# Side-chain choices for a nanobody against a plasmid stabilization protein

The starting design is a 126-residue nanobody modelled against a plasmid stabilization protein from Sphingomonadales. Its CDR3 loop runs along the target's N-terminal strand, while CDR1 and CDR2 meet a neighbouring helix. All structures and binding effects here are computed, not measured.

Target: MGYRIVVTPEARDQLDAIYDYIAYAATPDIARQFTDGIVDRLAMLTDYPRTGSPRHDLRPGLRTLAYRRRVTIAFMVEEAAVVVIGFYYGGQDFETMLRDEQS

Starting nanobody: EVQLVESGGGLVQPGGSLRLSCAASGRPFIVNKMAWYRQAPGKGRELVAGISRSGGTDYADSVKGRFTISRDNAKNTLYLQMNSLRPEDTAVYYCAAKLFDVDDSGNWTLQPYEYWGQGTLVTVSS

Computed backbone of the complex, before any changes:
């Protein structure tokens, strides 16, 4: 029995921003392939929800997973769902962004 | 609701070719993985070919070199080009997909199960 994957609107916006950055820095085709690969990686969470690294130091229940050493996928594992709360491209200070209520 | 509709099946002679299509439509969604399965009379359903959103493909050994899976992410359409068809390829062919549904709040939601089409019949007979 697998987990449902939920991607929040904020995470969706962050993925769109990653697309825009790569499309500007390289090409739309490269951006599409890269972000499509991220979407492919999300599907693994249905069967492997506790992959990546626990980051309770940033936020209770938080886990992170790297994609191609360029993107940090931030997510939380709930009873029957994995909730993806953010995508952070390499140069972003994702730790500060995720810690704000706990800091 | 999201629907998958297959087309392109039919009767063809051995050695012939067919191209199957599968269109995904309905409420807003993002297609993740898509695949073609087939089920011959009296047999179980088997994977024919799969394709990830980023374009990675895999094929059953029985169809490698003869069938080509492809997709158009902008049109949410899956294709199967079937060449050098054999009587053993006779089956109902099903399109299957994992989809992110988009809900009223703007969440993408991926269920742990696949959505399925109704199937299209391919008959290879002399």

Numbering is sequential along each chain, without an antibody scheme. In CDR3, Trp108 and Leu110 make backbone hydrogen bonds with target Val7 and Ile5, and Phe100 rests against target Ile5, Val39 and Leu42. In CDR2, Arg53 forms a salt bridge with target Asp36, while Ser52 and Ser54 hydrogen-bond to target Asp40.

## The helix face and the strand edge

The variant carrying N32A, S52T and T109V is predicted to associate with the target more readily than the starting design. Ala32 gives up a hydrogen bond to the backbone of target Val39, Thr52 loses the one to target Asp40, and Val109 sits more loosely against target Arg4. These lighter contacts don't explain the gain. All three mutations enter the baseline, the best design so far.

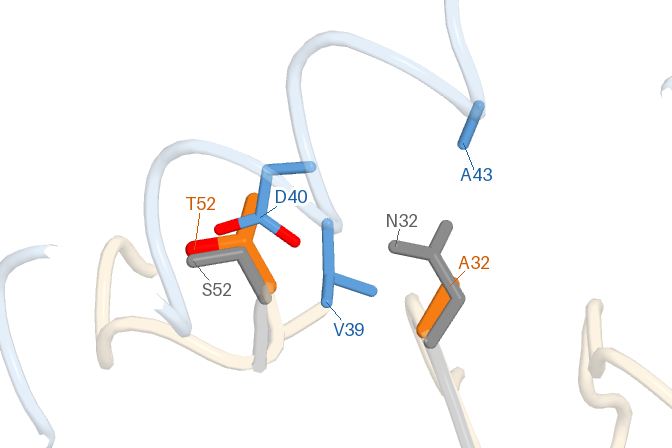
N32A and S52T beside target Val39, Asp40 and Ala43, with old side chains gray, new ones orange and target residues blue. These views use one predicted model apiece and draw its polar contacts as dashes; a bond that most other predictions lack is treated as absent in the text.

For N107G, W108R and L110Q, the predicted outcome is a large loss of engagement, and the baseline stays. The original residues cover target Ile5, Val6 and Val7, but the variant cannot be placed reliably. Plausibly it sheds too much nonpolar surface, and Arg108 would bring positive charge near target Arg12.

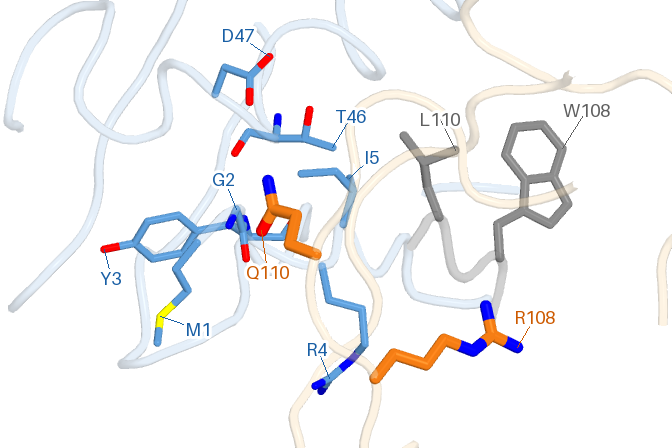
W108R and L110Q overlaid on the baseline pose, with target Arg4, Ile5 and Thr46.

The computed consequence of G106F with L110V is roughly preserved binding. Phe106 trades a backbone hydrogen bond to target Arg12 for a glancing contact with target Pro9. The shorter Val110 keeps its backbone pairing but loses target Ala43, and binder Phe100 loses target Ile5. These contacts appear dispensable in this combination, though neither mutation is kept.

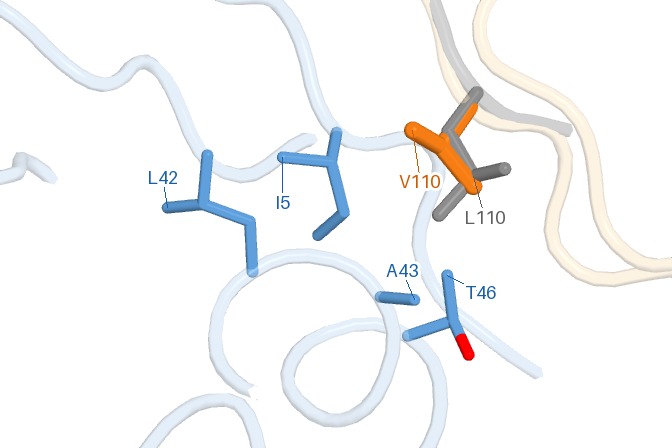
L110V among target Ile5, Leu42, Ala43 and Thr46.

Following R53H and P112Y, the modelled complex is far less stable, so both are dropped. No dependable pose emerges. Histidine, shorter and mostly neutral, would struggle to replace arginine's salt bridge with target Asp36, while tyrosine may not fit where the compact proline meets target Gly2, Tyr3 and Arg4.

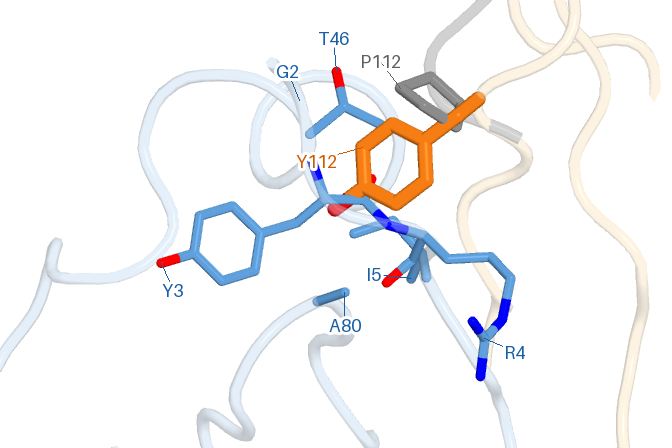
P112Y overlaid on the baseline pose near target Gly2, Tyr3 and Arg4.

## CDR2's acidic neighbours and the CDR3 turn

Relative to the baseline, T52E with V102I is predicted to leave complex formation about unchanged, and neither is adopted. Glu52 presses against target Asp40, which threonine only grazes, and Ile102 brushes target Arg12, where valine has no steady contact. Extra packing may offset the repulsion between the two acids.

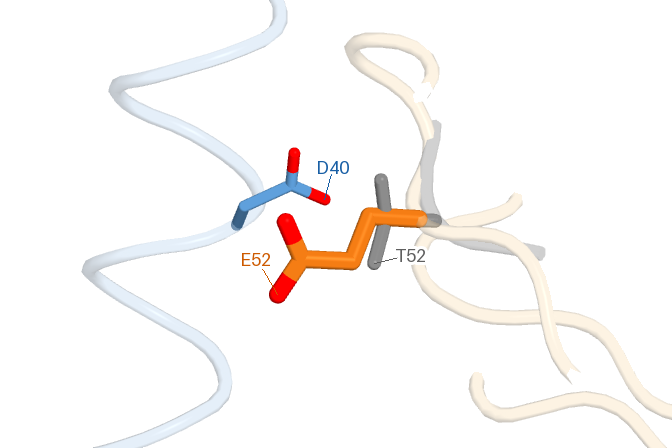
T52E next to target Asp40.

With T52N and N107I, the nanobody is expected to associate far less readily, and the baseline holds. Asn52 makes fuller contact with target Asp40, while residue 107 shifts from target Val6 to Pro9. Since position 52 accommodates even glutamate, N107I is the likelier cause, though it isn't tested alone.

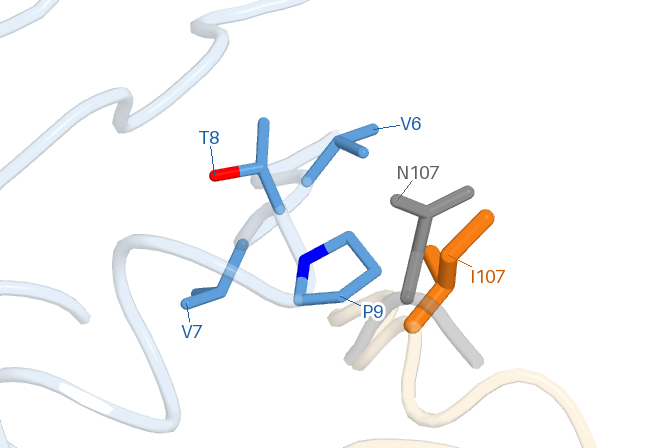
N107I along target Val6, Val7, Thr8 and Pro9.

R53E with S105F brings a large predicted loss of engagement and is discarded. Glu53 retains the backbone hydrogen bond to target Asp40, but loses target Val39 and faces target Asp36 with a like charge instead of a salt bridge. Phe105 skims target Pro9 just as serine does, so the charge reversal is the more convincing explanation.

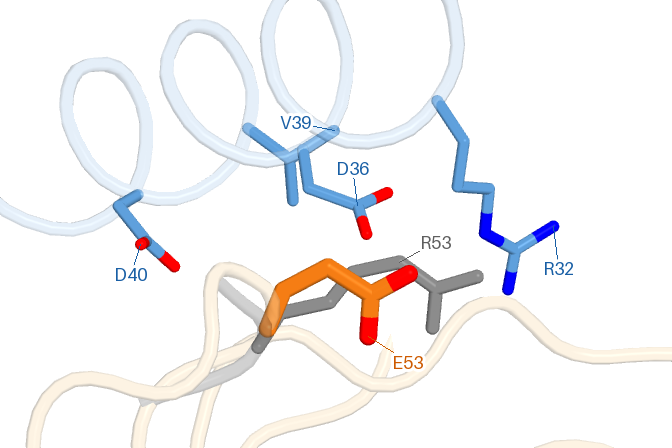
R53E with target Arg32, Asp36, Val39 and Asp40.

## The CDR3 aromatics and the flanking loops

K98H and W108Y together strengthen predicted binding, and both join the baseline. Tyr108 keeps the backbone pairing with target Val7 and still lies against target Arg12, although tryptophan's packing against Val7 goes. His98 loses lysine's hydrogen bond to target Thr46, while binder Val109 gains contact with target Val6. A smaller ring may let the strands settle together, but either mutation could be responsible.

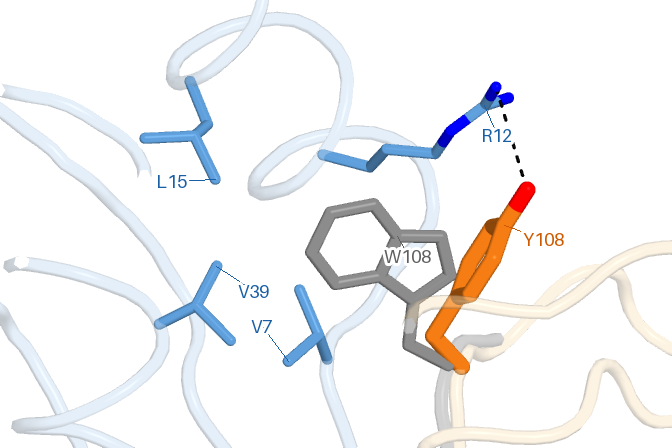
W108Y beside target Val7, Arg12, Leu15 and Val39.

After K33P and D58N, the computed complex is less stable, and neither is retained. Pro33 adds contact with target Ala43, which lysine lacks, and position 58 has no steady contact either way. Elsewhere, binder Phe100 swaps target Val7 for Val39, and binder Val109 loses target Val6. Proline's constrained backbone may be disturbing how CDR3 sits.

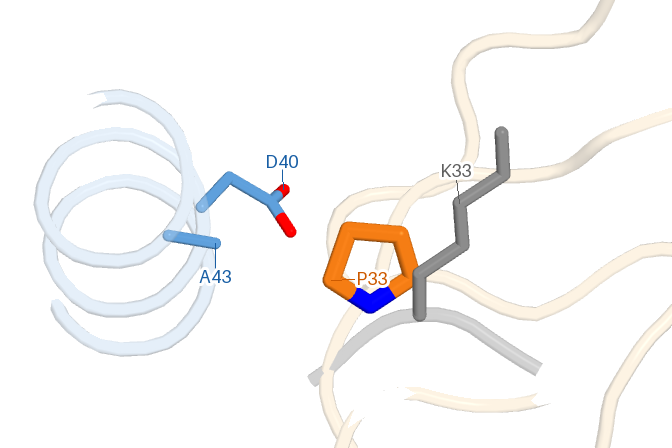
K33P near target Asp40 and Ala43.

Compared with the baseline, S54Y, N107F and P112Y seem to disfavor complex formation strongly in the model, and all are dropped. The original residues meet target Asp40, Val6 and the N-terminus, respectively. The variant has no trustworthy pose, so crowding by three large rings and loss of serine's hydrogen bond are only inferences.

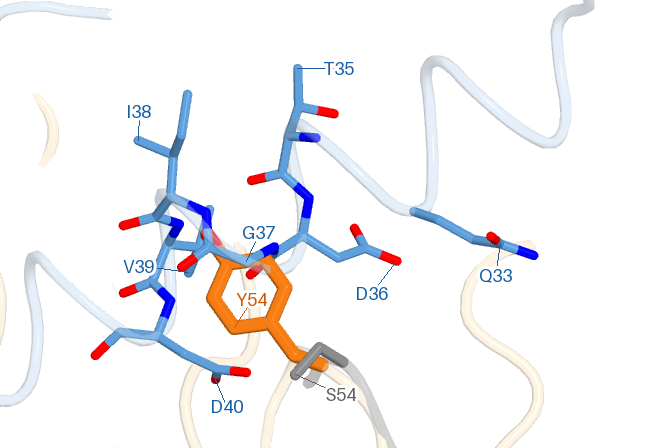
S54Y overlaid on the baseline pose by target Asp36, Gly37 and Asp40.

The A32I and S54N variant is predicted to associate less readily, leaving the baseline in place. Ile32 sits more firmly against target Ala43, but Asn54 loses serine's hydrogen bonding to target Asp40. The bonds from binder Arg53 to target Asp40 and from framework Asn73 to target Asp36 also disappear, suggesting that larger side chains disrupt this polar network.

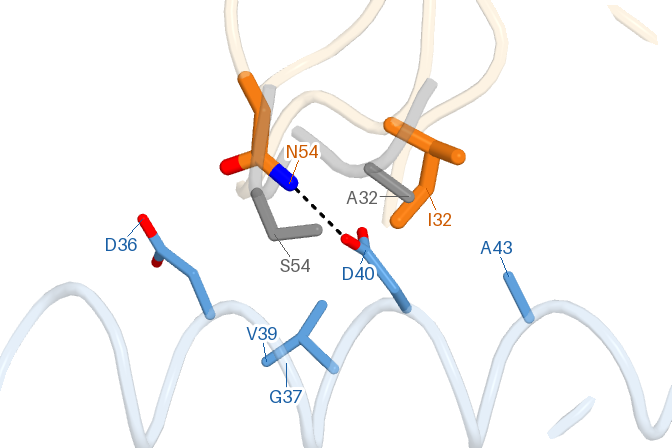
S54N and A32I with target Asp36, Val39, Asp40 and Ala43.

The expected outcome of F100V and G106V is a steep loss of engagement, so neither carries forward. In the baseline, Phe100 spans target Ile5, Val7 and Leu42, and Gly106 grazes target Pro9. The new placement is uncertain, but valine is probably too short for that hydrophobic patch, and at 106 its branching may strain the turn.

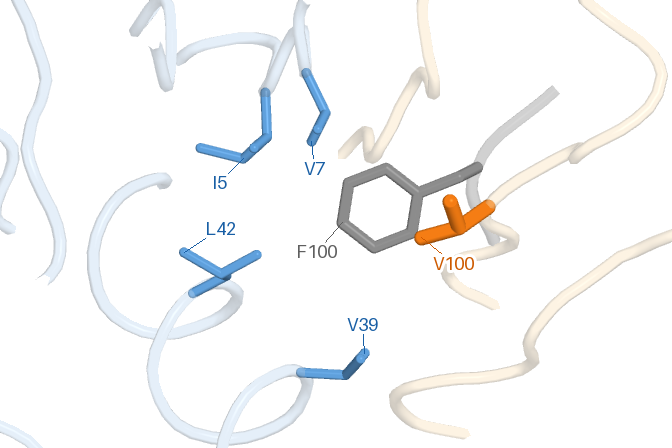
F100V facing target Ile5, Val7, Val39 and Leu42.

## Along CDR3 and across to CDR1

N107S with V109M greatly weakens computed binding and is set aside. Met109 keeps valine's contacts with target Arg4 and Val6, whereas Ser107 exchanges firm contact with Val6 for faint ones along the strand. That points tentatively to position 107. New contacts from binder Phe100 to target Val39 and binder Tyr108 to target Val7 don't compensate.

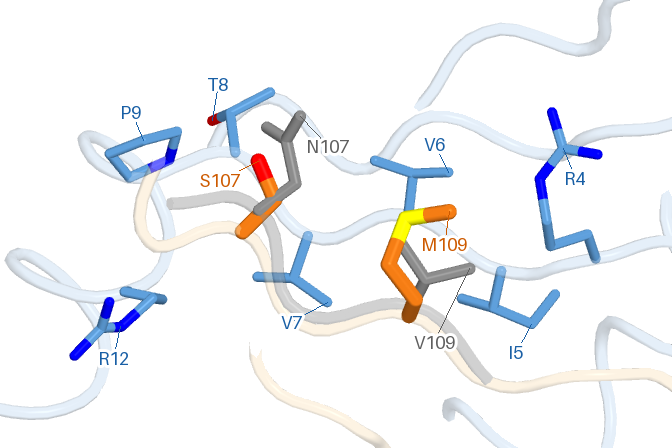
V109M and N107S along target Arg4 through Pro9.

Following S105Y and G106I, the predicted complex is much less stable, and the baseline stands. Both original residues only brush target Pro9, and the variant has no reliable pose to inspect. Loop shape may matter: isoleucine, like valine, branches next to the backbone, whereas the phenylalanine tolerated at 106 does not.

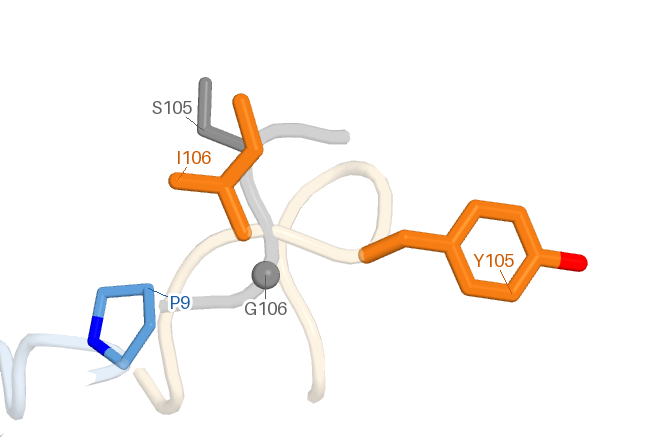
G106I and S105Y near target Pro9.

Relative to the baseline, P28G with S105N is predicted to favor complex formation, and both are carried forward. Position 28 has no steady target contact before or after, and Asn105 touches target Pro9 as lightly as serine. The contacts don't explain the gain, although glycine and asparagine both suit turns and could ease loop strain.

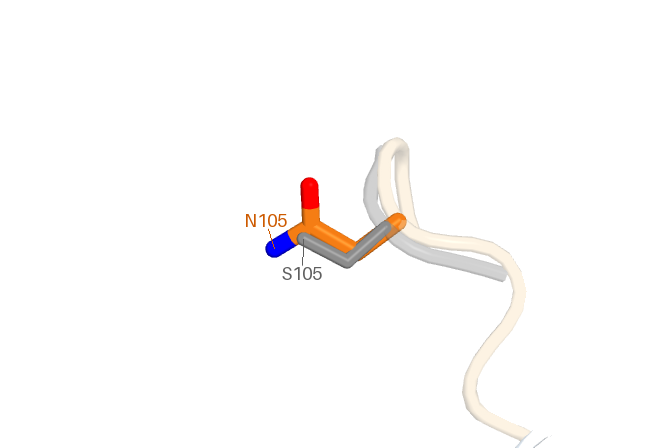
S105N, with no target residue close enough to be drawn.

With A32N and Y108L, the nanobody is expected to associate far less readily, so the baseline is retained. The contacts offer little explanation: Asn32 grazes the same helix residues as alanine, and Leu108 still pairs with target Val7 and touches target Arg12. Leucine may be a poorer partner for arginine than an aromatic ring, or Asn32 may shed water without gaining a hydrogen bond.

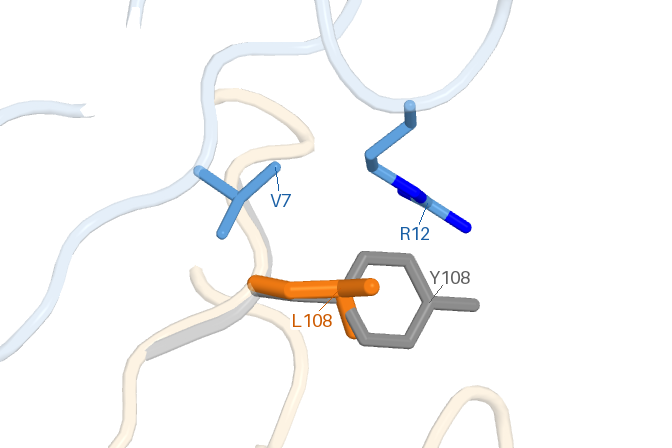
Y108L beside target Val7 and Arg12.

## The whole interface

The best design carries P28G, N32A, S52T, K98H, S105N, W108Y and T109V. It is predicted to bind far better than the start, with a confidently modelled interface.

Final nanobody: EVQLVESGGGLVQPGGSLRLSCAASGRGFIVAKMAWYRQAPGKGRELVAGITRSGGTDYADSVKGRFTISRDNAKNTLYLQMNSLRPEDTAVYYCAAHLFDVDDNGNYVLQPYEYWGQGTLVTVSS

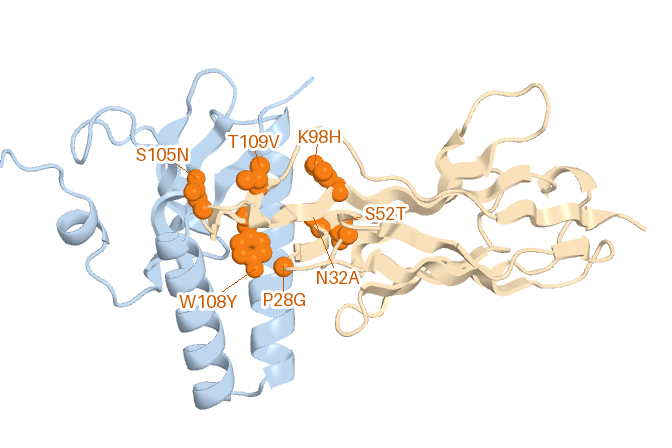
The final complex, with the target pale blue, the binder pale orange and side chains that differ from the start as orange spheres.

Because mutations always arrive in groups, preferences at single positions are inferred. Along the target's strand, the predictions favor backbone pairing from binder positions 108 and 110. They favor an aromatic at 108 against target Arg12, leucine or valine at 110 against target Ile5, and Phe100 over the hydrophobic patch. Binder Asn107, Val109 and Pro112 complete that edge.

At the helix, the predictions favor the binder's positive Arg53 opposite target Asp36, its small hydrogen-bonding Ser54 at target Asp40, and alanine at 32. They argue against reversing the charge at 53, enlarging 54, replacing Asn107, putting valine or isoleucine at 106, and adding aromatic bulk at 105 or 112.